# Nanobody substitutions against a Meiothermus RelE/ParE family toxin

Target, a type II toxin-antitoxin system RelE/ParE family toxin from Meiothermus: MRIRIPPGVRQQIESAILSQPSADASHRLRRLLNRTFREIELFPESGRKHNRHREDMRVVLVGNYRLLYLVDVEADEVILVSFVFAGLPGDALD

Starting nanobody, numbered sequentially along the chain: QVKLEESGGGSVQTGGSLRLTCAASGRTSSIYFMGWFRQAPGKEREFVSGIRWSDGITGYADSVKGRFTISRDNAKNTVDLQMNSLKPEDTAIYYCAAKSSARYSAYLSSMDYWGQGTQVTVSS

Modelled complex:
Amino acid sequence: MRIRIPPGVRQQIESAILSQPSADASHRLRRLLNRTFREIELFPESGRKHNRHREDMRVVLVGNYRLLYLVDVEADEVILVSFVFAGLPGDALD
Amino acid sequence: QVKLEESGGGSVQTGGSLRLTCAASGRTSSIYFMGWFRQAPGKEREFVSGIRWSDGITGYADSVKGRFTISRDNAKNTVDLQMNSLKPEDTAIYYCAAKSSARYSAYLSSMDYWGQGTQVTVSS
């Protein structure tokens, strides 16, 4: 599936990369993101199911960030929904 | 056209290991993907792991990364799932699946062939 990155999510990703404490940390986050995107393109169901009222919603961890995405089987695409730091309220997993 | 037969299921305690095997027979030259899905009681069938047949590229559900390893044997047309550090939440029926269509992505509704399933039970 192709990955679609809405402008708002692209800004979240760019902001996260720019906020890293060093250039090395920025490069590591970029590499993790690229690896995650390739895996989602081939195996879009690799992320954990997220949000009980949206069965096509998935989440995967990318370093200290949570990547939320939708799988649209009909359109053959993955739509990124958010990219946020994993320390937010409600992020504590069992 | 393609038949899938699973083996290796069973019961283990938390932290234990199991190895599942799926053997493909019939028109195996048409396979683009083989992999594993699982279904726990009262839940939907979910992706566990898969391997693209042409180049051996693998993928894993986030919940099993670092604990499960998928491998293939092209000569035997088999796919193995090595499951380590098993947890009670890994308890499910494990299904082998294969895809014969050339579509790039492999996911639940894209699978063409299914095995009968094998039970894996992890006790605390």

All structures and binding effects described here were computed rather than measured.

## Round 1: F33→I

F33→I, in CDR1, was predicted to boost binding. The phenylalanine had rested against target F43, whereas isoleucine contacted both F43 and L42, suggesting a better fit to this hydrophobic pair. The backbone of binder Y60 also gained a hydrogen bond to target E39. This design became the running best.

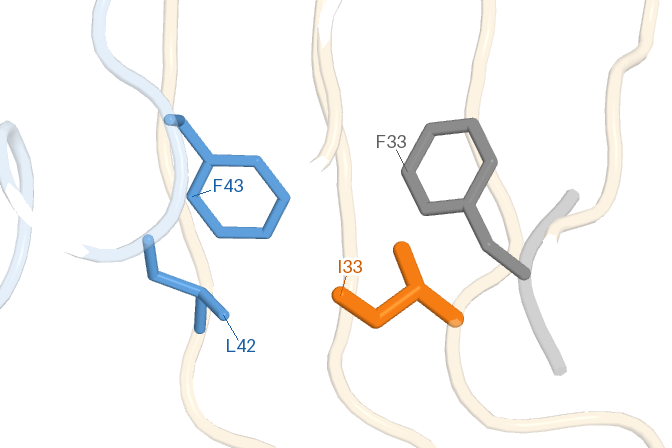
F33→I beside target L42 and F43, with the old side chain gray, the new one orange and target residues blue. Throughout, dashed lines are the polar contacts of just the one model drawn; only those that persist from model to model count as bonds in the text.

## Round 2: G50→L, R103→K, A106→F

Combining G50→L in CDR2 with R103→K and A106→F in CDR3 was predicted to diminish binding sharply, and the set was dropped. The variant could not be placed reliably. Binder G50 and A106 had both lain by target F43, where larger side chains may not have fitted, while R103 had formed a salt bridge with target D76.

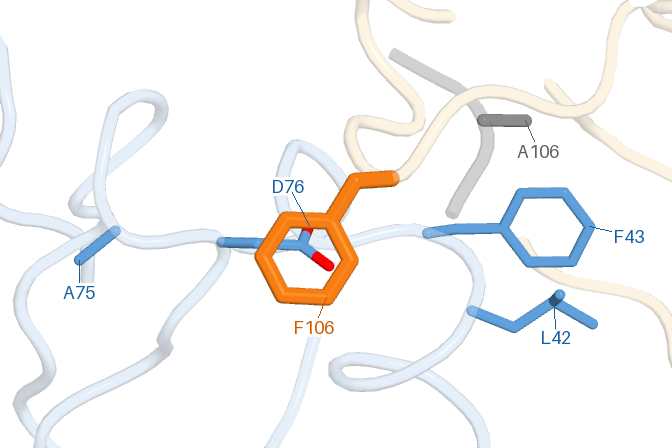
A106→F near target L42, F43 and D76, overlaid on the earlier design's pose.

## Round 3: S105→L, Y107→I

A large predicted boost in binding followed the CDR3 substitutions S105→L and Y107→I, and both entered the running best. Serine had hydrogen-bonded to the backbone of target M1 and E41. Leucine kept its contact with target P44, reached the strand residues D76 and E77, and made a backbone hydrogen bond to D76. Isoleucine retained the tyrosine's contacts with target P44, E45 and V73, but not M1.

Binder Y104 also gained contact with target R2 and hydrogen bonds to E41 and D76. Together, the aliphatic side chains probably seated CDR3 better between helix and strand.

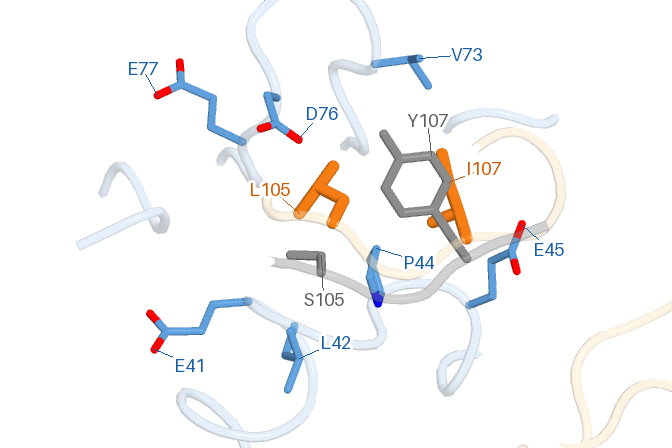
S105→L and Y107→I among target P44, E45, V73, D76 and E77.

## Round 4: R52→S, I57→R, S110→N

R52→S and I57→R in CDR2, with S110→N in CDR3, were predicted to boost binding and were carried into the running best. Serine gave up most of R52's contact with target L42. Where I57 had only grazed the target, arginine lay along R38 and L42, hydrogen-bonded to the R38 backbone and formed a salt bridge with E41. Binder N110 brushed target D76.

Binder D55 gained a salt bridge with target R38, and binder R103 a hydrogen bond to the E74 backbone. The new polar contacts plausibly outweighed repulsion between the neighbouring arginines, although no substitution was isolated.

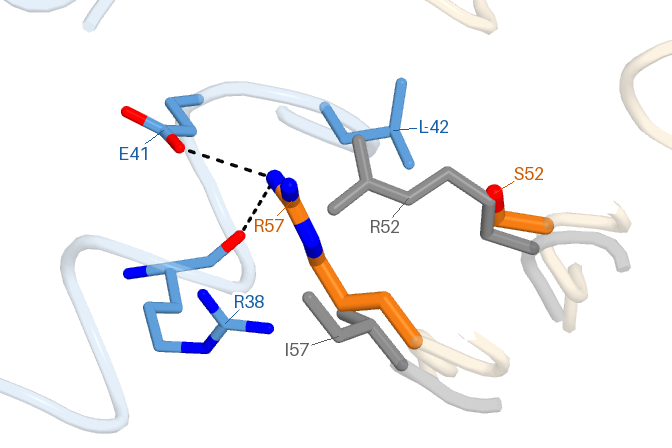
I57→R and R52→S beside target R38, E41 and L42.

## Round 5: S52→R, L105→S, N110→S

Restoring starting residues with S52→R in CDR2 and L105→S and N110→S in CDR3 was predicted to diminish binding greatly, so the running best stood. Binder R52 regained target L42, but S105 traded the D76 and E77 contacts for backbone bonds to target M1 and E41, and S110 made no lasting contact. The salt bridges of binder D55 and R57 also disappeared, suggesting that both loops had loosened.

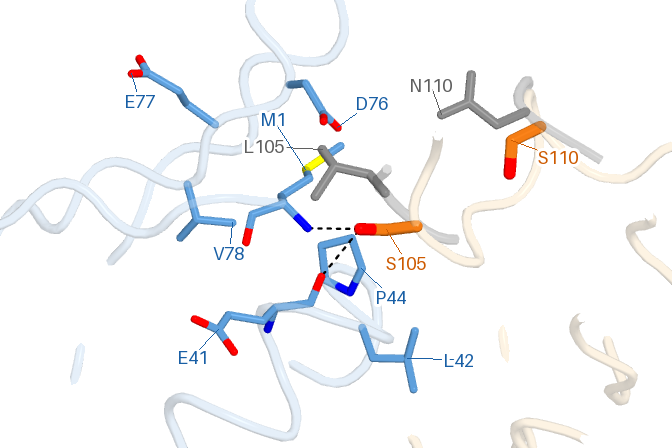
L105→S and N110→S near target M1, E41, P44, D76 and E77.

## Round 6: A106→L, S109→T

The CDR3 pair A106→L and S109→T was predicted to diminish binding and was not kept. Leucine preserved alanine's backbone hydrogen bond with target L42 and its contact with F43, but no longer nestled against L42. Threonine, like serine, only skimmed target V73. Hydrogen bonds from binder R103 to target E74 and binder L108 to target E45 were lost, perhaps because added bulk nudged the loop.

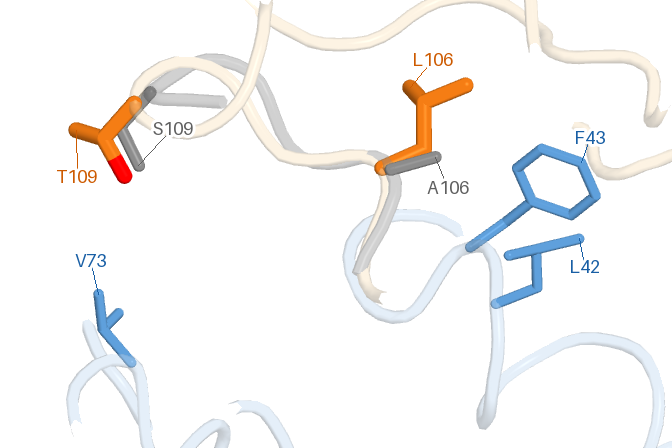
A106→L and S109→T beside target L42, F43 and V73.

## Round 7: G59→K, Y104→R

Predicted binding was severely diminished by G59→K in CDR2 with Y104→R in CDR3, and both were discarded. No dependable binding arrangement emerged. Binder G59 had sat close to target E39 and F43, and Y104 had lain against target R2, E41 and L42. Crowding at 59 or a positive charge near R2 could each have contributed.

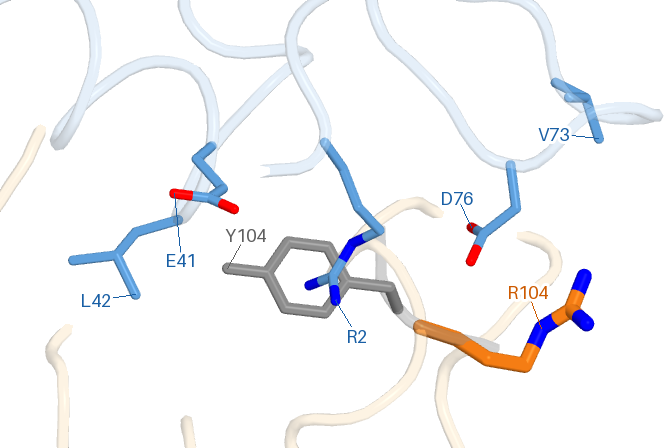
Y104→R near target R2, E41, L42 and D76.

## Round 8: R103→S, L105→F

R103→S and L105→F, both in CDR3, were predicted to diminish binding strongly, leaving the running best unchanged. The variant's position was uncertain. Serine was probably too short to repeat arginine's hydrogen bonds to the backbone of target V73 and E74, and a rigid ring may not have suited leucine's place among target P44, D76 and E77.

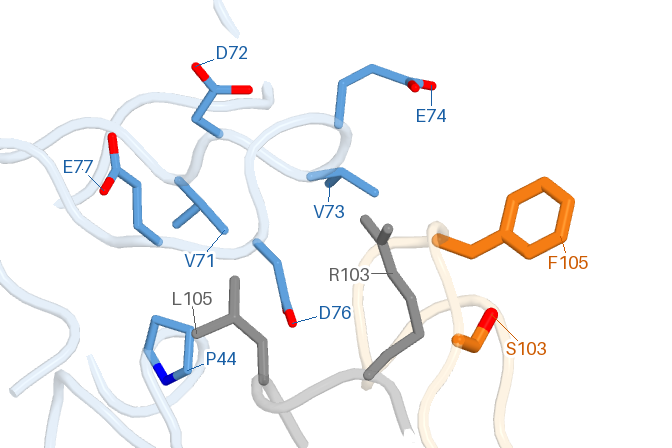
L105→F and R103→S near target P44, V73, E74, D76 and E77, overlaid on the earlier pose.

## Round 9: R57→S, L105→S, I107→L

With R57→S in CDR2 and L105→S and I107→L in CDR3, predicted binding was much diminished, and the set was rejected. Binder S57 lacked arginine's bonds to target R38 and E41, S105 retained only target P44, and L107 added target M1 to isoleucine's contacts. The nanobody shifted, separating binder I33 from target L42 and binder K65 from target E39, consistent with weaker anchoring.

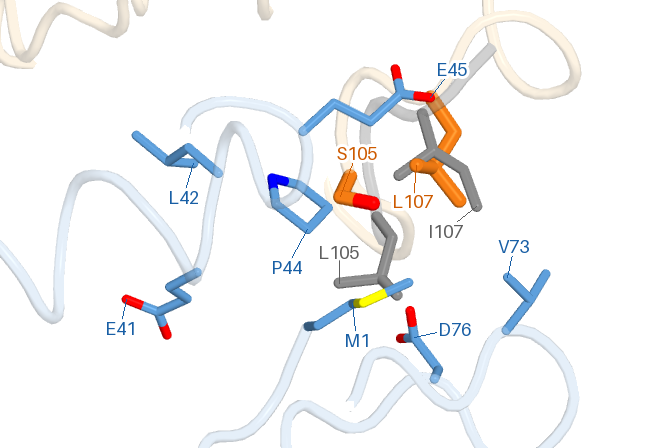
L105→S and I107→L near target M1, P44, E45, V73 and D76.

## Round 10: R57→I, L105→S, I107→Y

The reversions R57→I in CDR2 and L105→S and I107→Y in CDR3 were predicted to diminish binding substantially and were set aside. Isoleucine still touched target R38 and L42 but could not supply arginine's polar bonds. Serine hydrogen-bonded to target D76 but lost E77, and both it and the tyrosine reached target M1. Binder R103 lost its bonds to target V73 and E74, suggesting a less well seated CDR3.

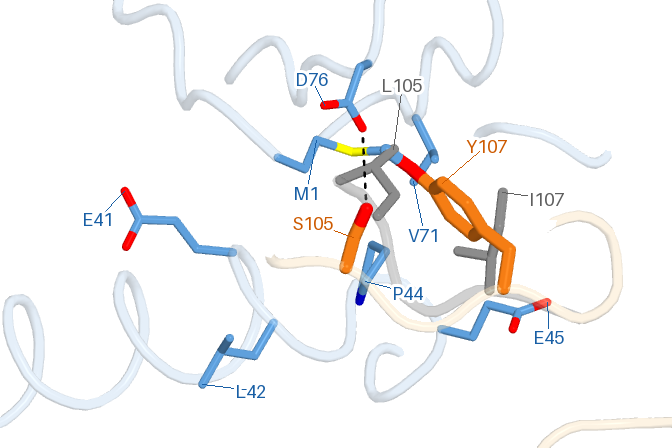
L105→S and I107→Y near target M1, P44, E45 and D76.

## Round 11: I107→W

On its own, I107→W in CDR3 was predicted to diminish binding markedly, so isoleucine stayed. Tryptophan kept the contacts with target P44, E45 and V73 and added E55 and V71, while binder A106 lost its close fit against target L42. Touching more of the target did not help, possibly because the large ring displaced the adjoining loop.

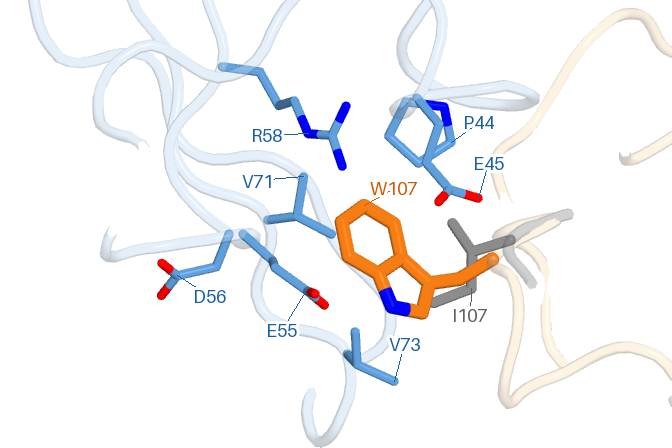
I107→W among target P44, E45, E55, V71 and V73.

## Round 12: I33→M, I107→L, S109→T

Binding was predicted to diminish with I33→M in CDR1 and I107→L and S109→T in CDR3, and none was retained. Methionine lost target L42 and only grazed F43. Leucine added target V71 to isoleucine's contacts, while threonine lost serine's faint contact with target V73. The looser fit at 33 was a plausible cause, but was not tested alone.

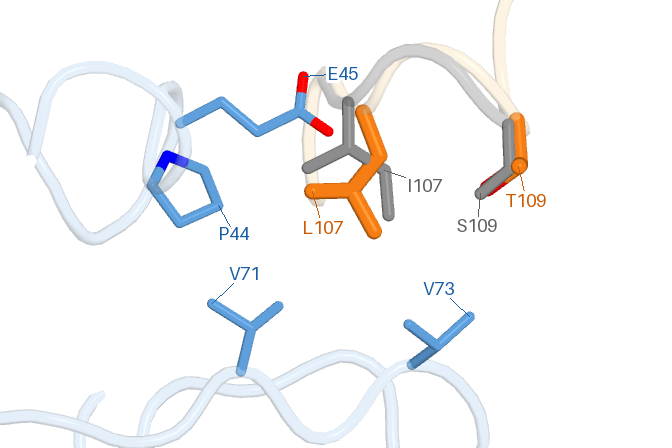
I107→L and S109→T near target P44, E45, V71 and V73.

## Round 13: L105→D

The single CDR3 substitution L105→D was predicted to diminish binding drastically and was rejected. No reliable complex was obtained. Aspartate removed the nonpolar surface that had met target P44 and would have put a negative charge beside target D76 and E77, probably repelling them.

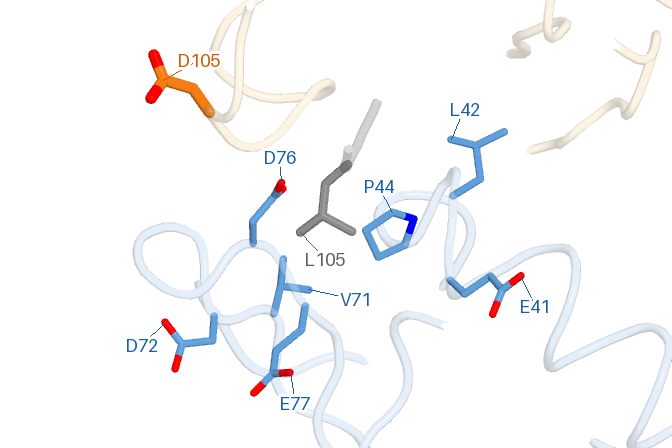
L105→D near target P44, D76 and E77, overlaid on the earlier pose.

## Round 14: I51→L, D55→Y

A steep predicted loss of binding accompanied I51→L and D55→Y in CDR2, and the running best was kept. The variant had no well-defined placement. Binder I51 had made only marginal contact with target F43, whereas D55 had formed a salt bridge with target R38. Neutral tyrosine could not replace that pairing, which may account for part of the loss.

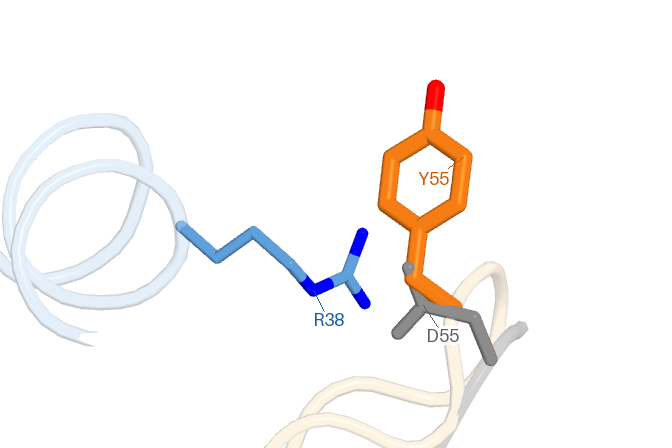
D55→Y beside target R38, overlaid on the earlier pose.

## Round 15: R57→G, A106→D

R57→G in CDR2 and A106→D in CDR3 were together predicted to diminish binding greatly and were not adopted. How the variant would dock remained unclear. Glycine removed the side chain that had engaged target R38, E41 and L42, while aspartate would have pressed a charge against hydrophobic target L42 and F43. Either could have been costly.

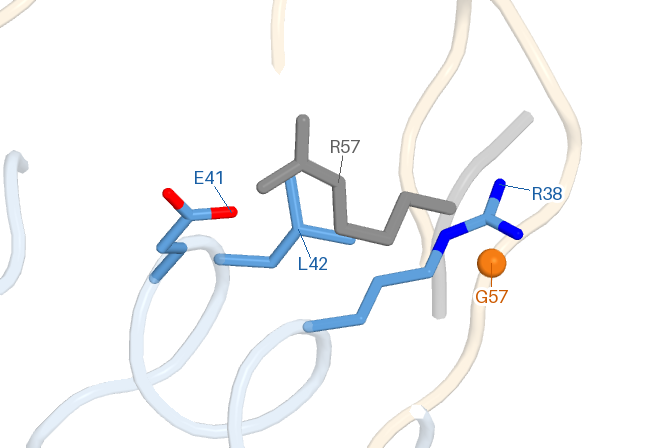
R57→G beside target R38, E41 and L42.

## Round 16: G59→D

G59→D alone, in CDR2, was predicted to diminish binding sharply, and glycine was retained. The variant found no convincing position. Although glycine had only brushed target E39 and F43, both aspartate here and lysine in round 7 occurred in much poorer designs. This suggested limited room, perhaps compounded here by repulsion from E39.

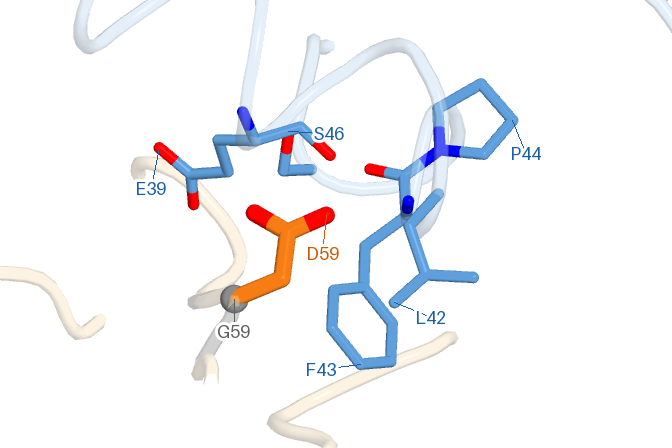
G59→D near target E39, L42 and F43, overlaid on the earlier pose.

## Round 17: R103→L

Predicted binding was heavily diminished by R103→L in CDR3, so arginine remained. The complex could not be modelled with confidence. Leucine offered neither side-chain hydrogen bonds for the backbone of target V73 and E74 nor a positive charge near D76. Since the lysine and serine variants had also fared poorly, albeit with other substitutions, arginine's long, hydrogen-bonding side chain probably mattered.

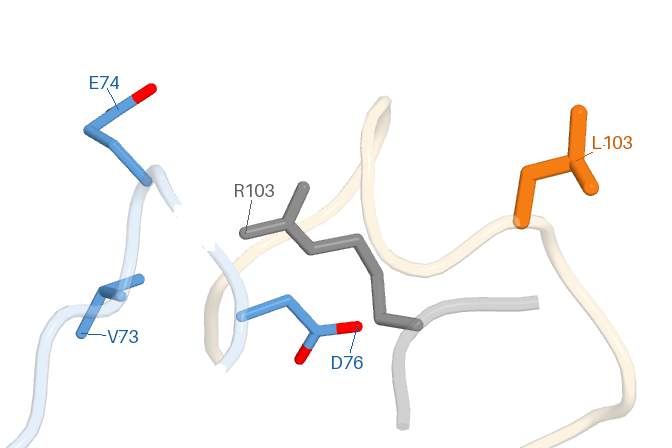
R103→L near target V73, E74 and D76, overlaid on the earlier pose.

## Round 18: I33→L, R103→L, Y104→H

I33→L in CDR1, with R103→L and Y104→H in CDR3, was predicted to diminish binding severely, and the combination was dropped. Its placement was unresolved. Binder I33 had contacted target L42 and F43, and Y104 had covered target R2, E41 and L42. Because R103→L alone had produced a large loss, little could be inferred about the other substitutions.

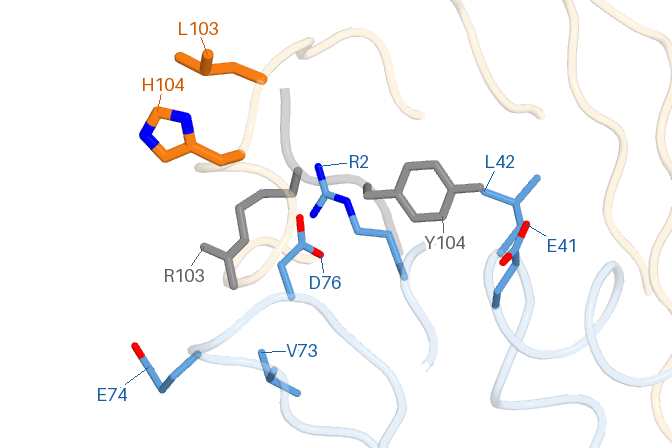
R103→L and Y104→H near target R2, E41, V73, E74 and D76, overlaid on the earlier pose.

## Round 19: G50→W

G50→W in CDR2 was predicted to diminish binding profoundly and was discarded. No trustworthy arrangement was found. Glycine had made only light contact with target F43, but, as with leucine in round 2, a bulky side chain probably filled space that F43 needed.

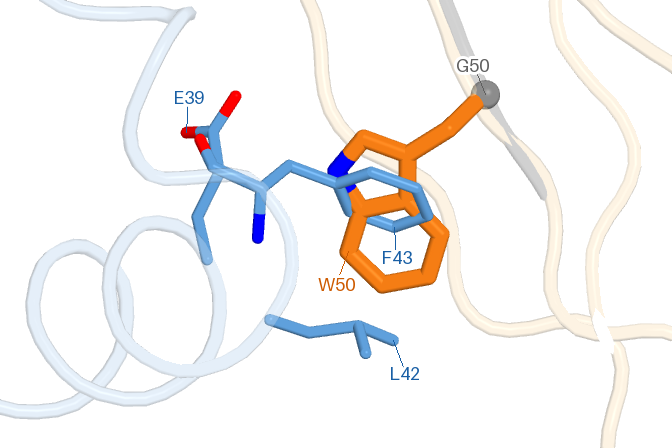
G50→W near target E39, L42 and F43, overlaid on the earlier pose.

## Final design

The best design overall came from round 4 and carried F33→I, R52→S, I57→R, S105→L, Y107→I and S110→N. It was predicted to bind far better than the starting nanobody, with a confidently modelled interface.

Final sequence: QVKLEESGGGSVQTGGSLRLTCAASGRTSSIYIMGWFRQAPGKEREFVSGISWSDGRTGYADSVKGRFTISRDNAKNTVDLQMNSLKPEDTAIYYCAAKSSARYLAILSNMDYWGQGTQVTVSS

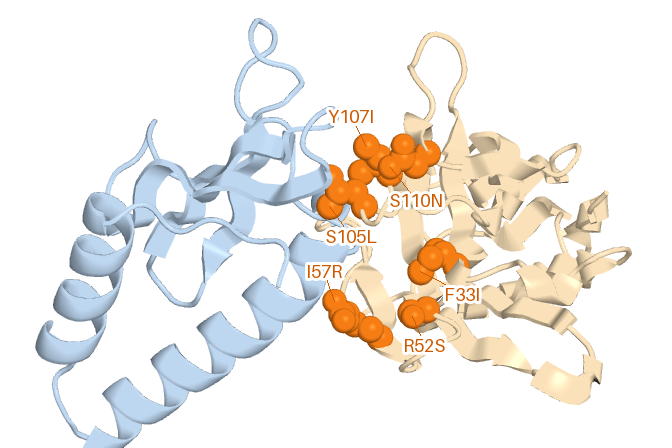
The final complex, with the target pale blue, the binder pale orange and side chains that differ from the start as orange spheres.

## What the predictions favored

At target L42 and F43, the predictions favored close hydrophobic contact without excess bulk: isoleucine at binder 33, alanine at 106 and glycine at 50 and 59. Across target P44 and the stretch from V73 to E77, they favored aliphatic leucine at binder 105 and isoleucine at 107, with tyrosine at 104 lying against target R2, E41 and L42.

Around this core, they favored complementary polar residues: binder D55 for target R38, R57 for target E41, and R103 for the backbone of target V73 and E74. The binder framework added F47 against target F43 and salt bridges from E44 and K65 to target K49 and E39, though these were never varied.

The clearest things to avoid, each tested alone, were tryptophan at binder 50 or 107, aspartate at 59 or 105, and leucine in place of R103. Preferences at binder 55, 57, 104 and 106 were less certain, because those positions changed only alongside others.